# Side-chain replacements in a minibinder against an AraC-type domain

A lysine on one strand of the target meets the starting binder in several ways at once, through a salt bridge, side-chain packing and hydrogen bonds to the binder's C-terminal tail. The target is an AraC-type arabinose-binding/dimerisation domain-containing protein from the Patescibacteria group, possibly a single domain of it, and the minibinder has 85 residues. All structures and binding outcomes here are computer predictions, not measurements.

Target sequence: MKIDKTKHFDQDGFSGDFYVSNEDKKGFNALRVSVHGKHPRKKMIDTTRVYFVIDGEGTFTLNETKHNAKKNDLFVVEPGNEYEYEGTMNLFEFNVSPNNSFKAELL

Starting binder: MSDKEIKKELVKLVDKRFSEKSAKKIKELIGKAKSLQDLAKLLKKEAEKKGLSNNSFAEEFLKTKKKPSVKDLSEFIEFNFFPGI

Each design is compared with the reference, the best binder up to that point, beginning with the starting sequence. Replacements are always in the binder and carry forward only when a design becomes the reference.

## Contacts with the target's N-terminal region

The first design has arginine in place of both Ser22, which hydrogen-bonds to target Asp12, and Asn54, which grazes target Glu23. Given these replacements, the binder is predicted to bind worse. No reliable bound structure emerges, so contacts cannot show which arginine is responsible.

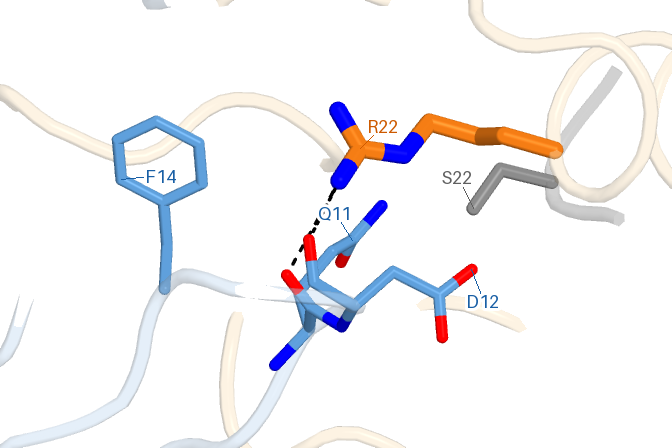
Arginine (orange) in place of Ser22 (gray), with target Gln11, Asp12 and Phe14 (blue). Only one of the repeated predictions is pictured each time, with dashes for its possible hydrogen bonds; the text goes by what most predictions agree on, which may be fewer bonds.

Leucine is next tried in place of Ser53, a loop residue in faint contact with target Lys7 and Glu23. This would seem to leave predicted affinity where it was. The leucine backbone hydrogen-bonds to target Lys7, while binder Ile85 loses its backbone bond to target Lys42, the lysine described above. Gain and loss may cancel.

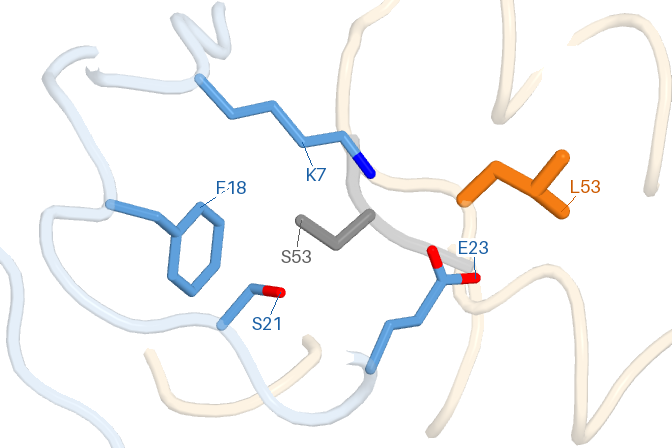
Leucine in place of Ser53, with target Lys7, Phe18, Ser21 and Glu23.

## Helix 1 and the central loop

Binder Arg17 lies against target Leu106 and Leu107 and hydrogen-bonds to the latter's backbone. Swapped into the reference, leucine in place of Arg17 does not appreciably alter computed binding. It retains only the contact with target Leu106, and binder Glu78 no longer packs against target Lys42. New contacts from binder Phe18 and Ser19 to target Gln11 and Asp12, respectively, may compensate.

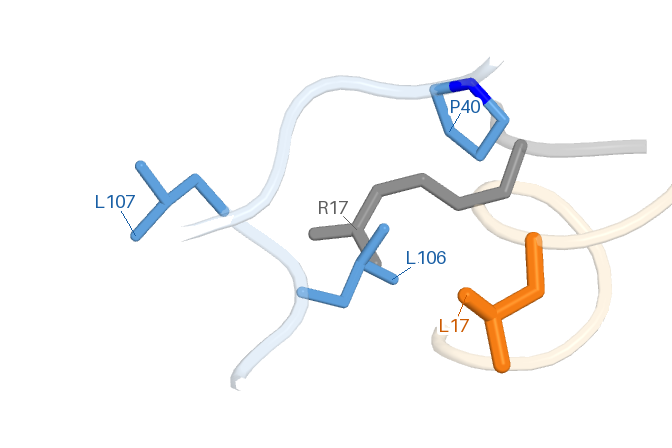
Leucine in place of Arg17, with target Pro40, Leu106 and Leu107.

Another design has glutamine in place of Gly51, which skims target Lys7, His8 and Phe9, and lysine in place of Asn54, near target Glu23. The predicted verdict is weaker binding, with no dependable placement on the target. Both designs with a positive charge at position 54 fare worse, although neither isolates it, and the loop may also need glycine's flexibility.

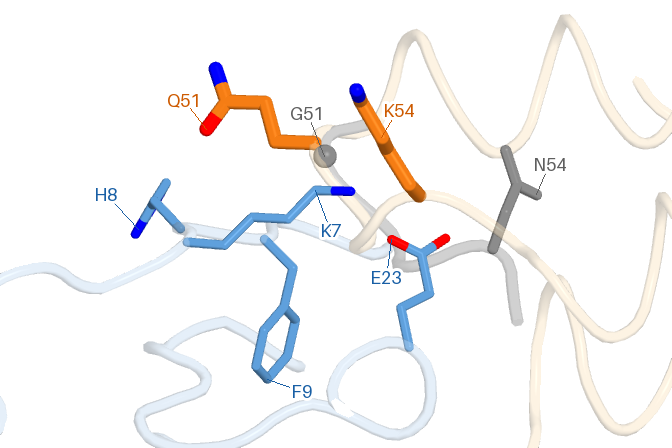
Glutamine in place of Gly51 and lysine in place of Asn54, laid onto the reference pose with target Lys7, His8, Phe9 and Glu23.

## Helices facing the target's C-terminal segment

In helix 5, isoleucine goes in place of Glu75, which has no lasting target contact, and glutamine in place of Phe79, which rests on target Phe102 and Lys103. Grafting this pair onto the reference improves its modelled grip, and the design becomes the reference. Ile75 packs against target Ile45 and Glu105, Gln79 hydrogen-bonds to the backbone of target Ser101, Phe102 and Ala104, and binder Leu13 now reaches target Leu106. Exposed backbone plausibly suits an amide better than a phenyl ring, but either replacement could supply the gain.

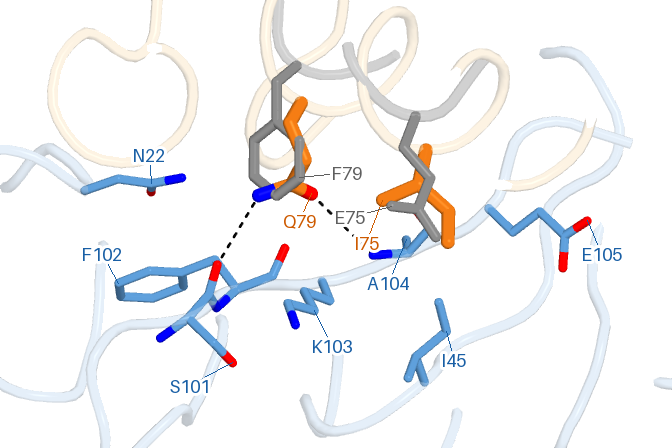
Glutamine in place of Phe79 and isoleucine in place of Glu75, with target Ile45 and Ser101 through Glu105.

Tyrosine in place of Leu13 alters that contact with target Leu106. With this replacement, the binder is expected to bind worse. Its position on the target becomes uncertain, perhaps because the larger, more polar ring fits poorly where leucine sits.

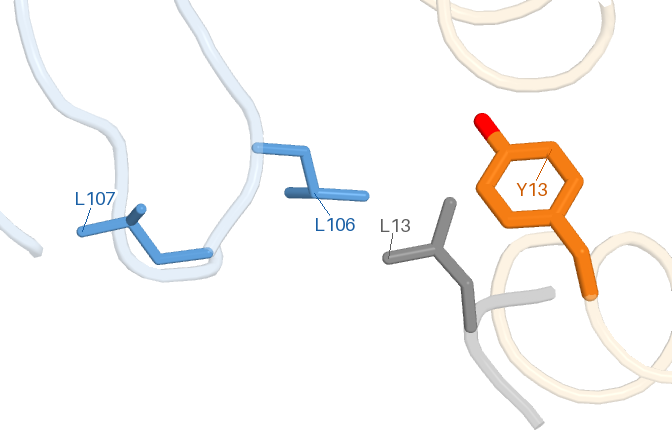
Tyrosine in place of Leu13, with target Leu106 and Leu107.

Binder Glu78 nestles against target Lys42, Ala104 and Leu106 and forms salt bridges with target Lys42 and Arg49. Tryptophan in place of Glu78 appears to leave predicted affinity far lower. No trustworthy complex is obtained. A bulky neutral ring cannot pair with those positive charges and probably crowds the site as well.

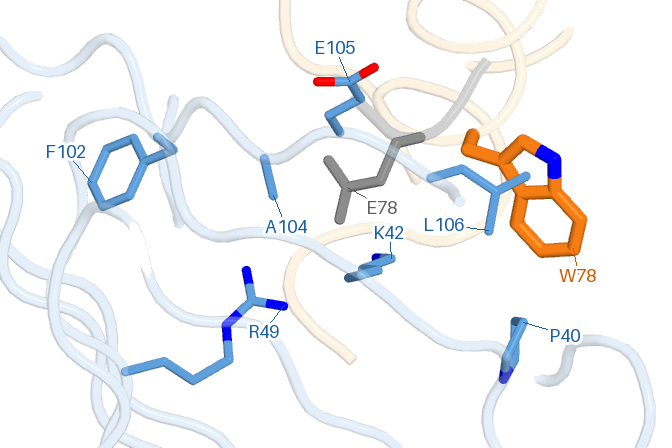
Tryptophan in place of Glu78, with target Lys42, Arg49, Ala104 and Leu106.

## The binder's tail

Glutamate in place of Gly84 comes with valine in place of Ile85. The glycine lightly contacts target Asn29, Leu31, Arg49, Glu93 and Asn95. The isoleucine sits against target Phe9 and Phe14, its backbone bonded to target His39, Lys42 and Glu93. Introduced into the reference, the pair severely impairs predicted binding and leaves no convincing bound arrangement. Glutamate may be cramped or repelled by target Glu93, and valine may fill the hydrophobic patch less well.

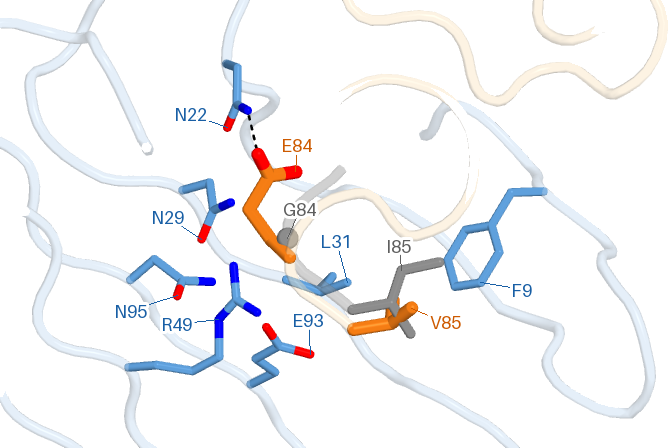
Valine in place of Ile85 and glutamate in place of Gly84, with target Phe9, Leu31, Arg49 and Glu93.

## Helical contacts across the site

Tyrosine goes in place of Ser22, the partner of target Asp12, and valine in place of Gln79, which bonds to the backbone of target Ser101, Phe102 and Ala104. The computed verdict is worsened binding. Tyr22 packs against target Gln11 and Asp12 and bonds to the latter's backbone, whereas Val79 only brushes its surroundings. Valine's side chain cannot form hydrogen bonds, a loss that may outweigh tyrosine's added contacts.

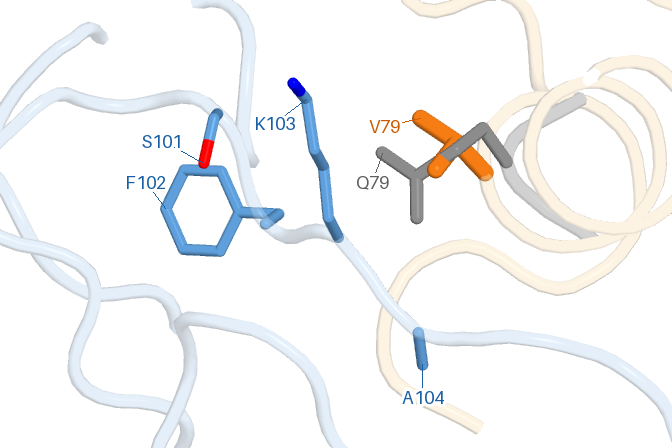
Valine in place of Gln79, with target Ser101, Phe102, Lys103 and Ala104.

Alanine is tried in place of Arg17, which in this reference contacts target Pro40 and Leu106 and bonds to the backbone of target Leu107. Grafting it on tightens the predicted grip, and this design becomes the reference. Ala17 keeps the packing without the hydrogen bond, and binder Glu78 loses its salt bridge to target Arg49. The contacts do not explain the gain. Since leucine made no difference here, small size may matter.

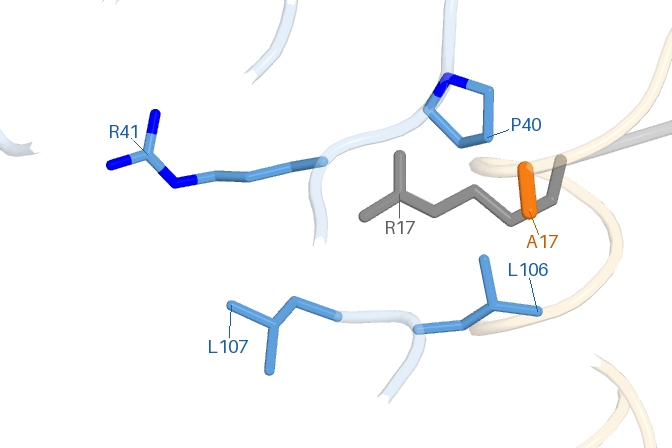
Alanine in place of Arg17, with target Pro40, Arg41, Leu106 and Leu107.

Binder Glu78 still touches target Ala104 and Leu106 and pairs with target Lys42. If the binder is given tyrosine in place of Glu78, it is predicted to bind worse. Tyrosine preserves the packing and hydrogen-bonds to target Arg49, but the salt bridge disappears, as does the backbone bond from binder Phe82 to target Lys42. Together with the tryptophan result, this suggests that aromatic bulk cannot substitute for the negative charge.

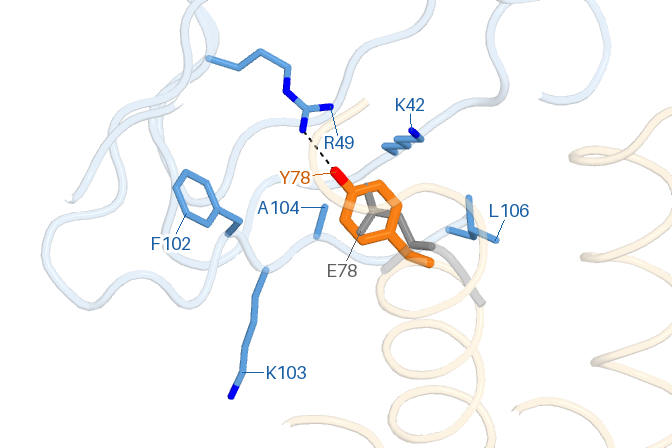
Tyrosine in place of Glu78, with target Lys42, Arg49, Ala104 and Leu106.

The next design has leucine in place of Ile75, which lies on target Ile45 and Glu105, and isoleucine in place of Phe81, which scarcely reaches target Gln11. The pair would seem to raise modelled affinity, and both enter the reference. Leu75 only skirts target Lys103 and Ala104, while the Ile81 backbone bonds to target Gln11 and binder Lys50 gains a backbone-to-backbone bond with target Asp10. Better seating along that strand could explain the result, though neither replacement is tested alone.

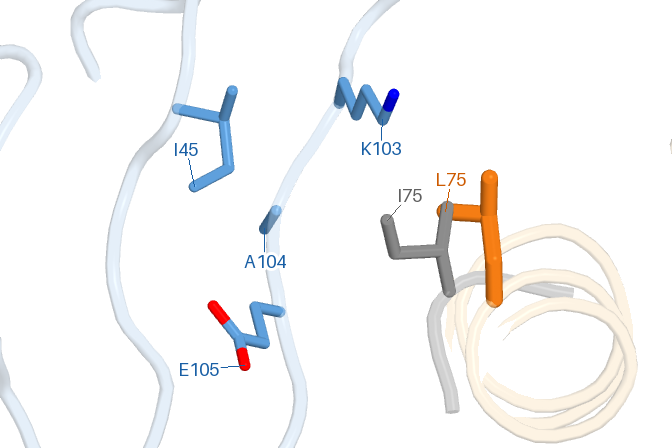
Leucine in place of Ile75, with target Ile45, Lys103, Ala104 and Glu105.

## The binder's loops and their neighbours

Leucine in place of Ser53 returns, now with glutamate in place of Leu75. The serine backbone bonds to target Lys7, and Leu75 lies loosely by target Lys103 and Ala104. Swapped in together, the replacements boost predicted binding and give a new reference. Leu53 keeps the backbone bond, Glu75 grazes target Lys103, and binder Gln79 regains a bond to target Ser101. Leu53 alone was neutral earlier, so the benefit may come from the glutamate or the changed background.

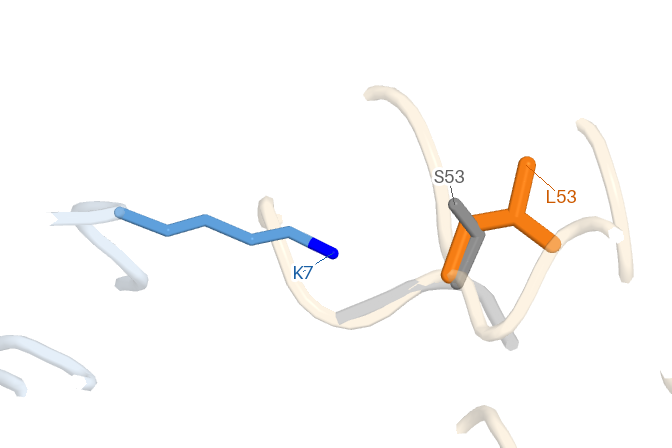
Leucine in place of Ser53, with target Lys7.

Glutamate goes in place of binder Phe18, which covers target Pro40 and Leu106, and alanine in place of Leu52, which contacts target Phe9, Gln11 and the target's own Phe18. The predicted verdict is much weaker binding, without a credible docked structure. Both replacements remove hydrophobic side chains from largely nonpolar patches, and either could account for the loss.

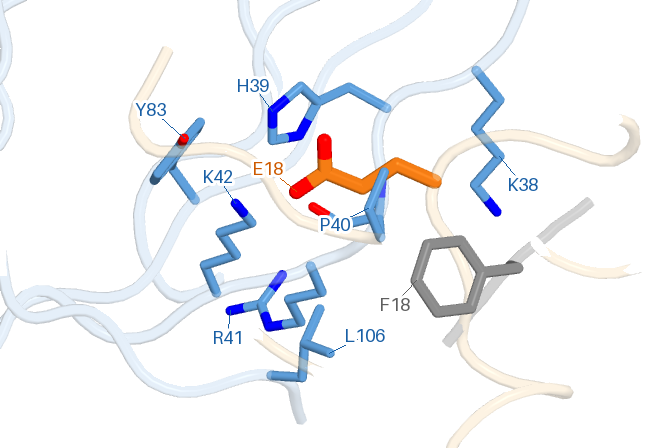
Glutamate in place of binder Phe18, laid onto the reference pose with target His39, Pro40, Lys42 and Leu106.

Histidine in place of Lys50 accompanies glutamine in place of Ser56. The lysine bonds to target Asp10 and Gln11 and forms a salt bridge with target Asp12, while the serine backbone bonds to target Glu23. Grafting these onto the reference loosens its computed grip. Both backbones keep their bonds and Gln56 reaches target Lys25, but the salt bridge goes, along with backbone bonds from binder Ile81 to target Gln11 and binder Ile85 to target Tyr85. Mostly uncharged histidine may be a poorer partner for this acidic stretch.

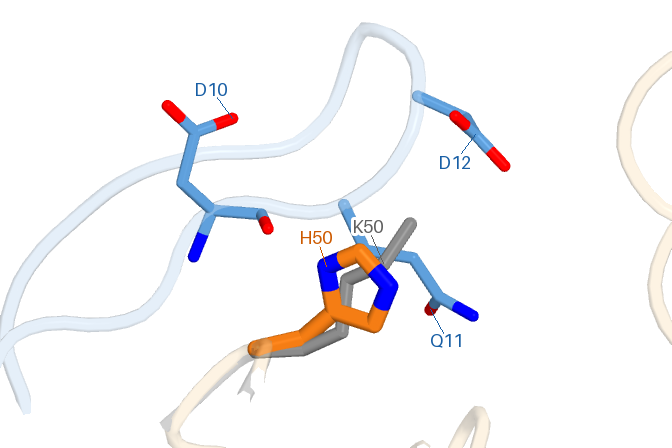
Histidine in place of Lys50, with target Asp10, Gln11 and Asp12.

Methionine goes in place of Lys21, which leans on target Asp12, and valine in place of Leu52, which sits among target Phe9, Gln11 and Phe18. Given both, the binder is expected to bind far worse, and it cannot be placed reliably. Valine, like alanine, may be too short to reach the aromatic patch, although each comes with a second replacement.

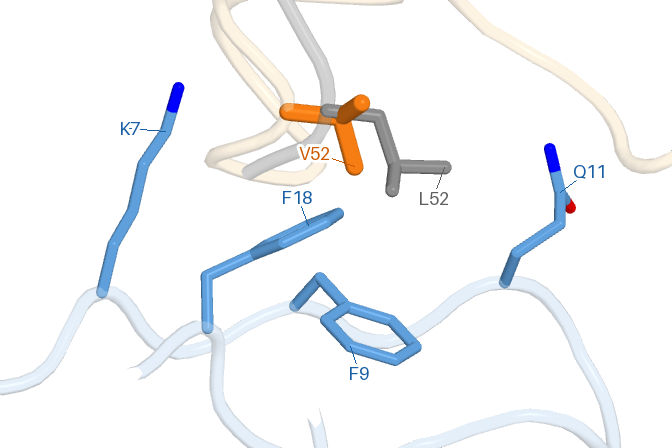
Valine in place of Leu52, laid onto the reference pose with target Lys7, Phe9, Gln11 and Phe18.

Glutamine in place of binder Phe18, which rests on target Pro40 and Leu106, is combined with glutamate in place of Gly84, which brushes target Leu31, Lys42, Arg49 and Glu93. This appears to leave predicted affinity far lower, with no well-defined complex. Both positions figure in earlier large losses, consistent with a need for nonpolar packing at 18, minimal bulk at 84, or both.

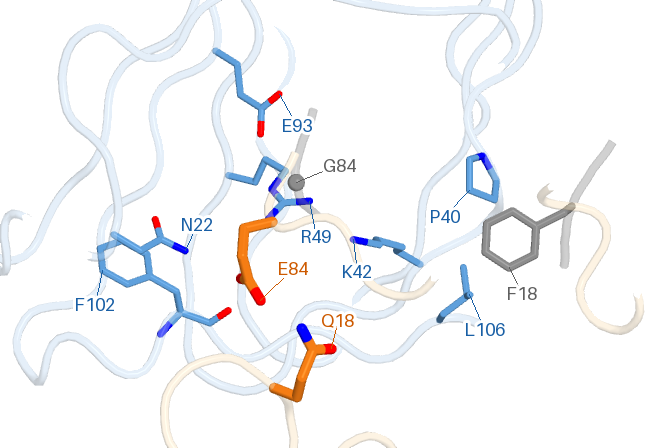
Glutamate in place of Gly84 and glutamine in place of binder Phe18, with target Pro40, Lys42, Arg49, Glu93 and Leu106.

## The whole interface

The best design has alanine in place of Arg17, leucine in place of Ser53, glutamine in place of Phe79 and isoleucine in place of Phe81, with position 75 back at its original glutamate. It is predicted to bind far better than the start, and its interface is modelled with confidence.

Best binder: MSDKEIKKELVKLVDKAFSEKSAKKIKELIGKAKSLQDLAKLLKKEAEKKGLLNNSFAEEFLKTKKKPSVKDLSEFIEQNIFPGI

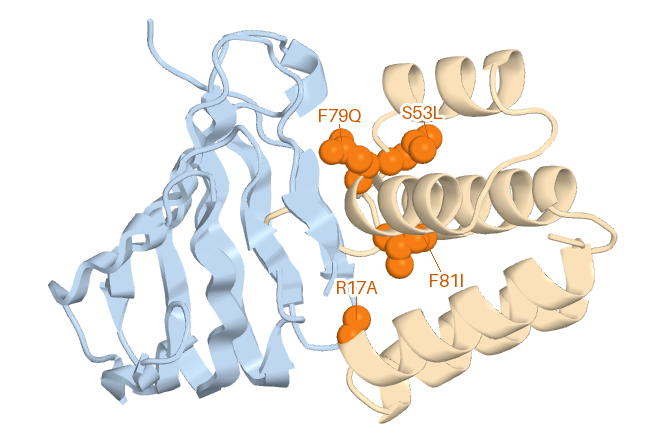
The final complex, with the target pale blue, the binder pale orange and side chains that differ from the start as orange spheres.

The predictions favor a binder that engages target Lys42 through glutamate at position 78 and through the backbone of its tail. Single replacements support that glutamate over aromatic rings, leucine over tyrosine at 13 beside target Leu106, and alanine over arginine at 17.

Paired replacements give less certain guidance. They favor hydrophobic side chains on the nonpolar patches: phenylalanine at 18 against target Pro40 and Leu106, leucine at 52 against target Phe9 and Phe18, and isoleucine at 85 against target Phe9, Phe14 and Leu31. They also favor glutamine at 79 for exposed target backbone, lysine at 50 near target Asp12, and glycine at 84. The changes to avoid, on these predictions, are aromatic residues at 78, shorter or polar residues at the hydrophobic anchors, glutamate at 84 and possibly positive charge at 54.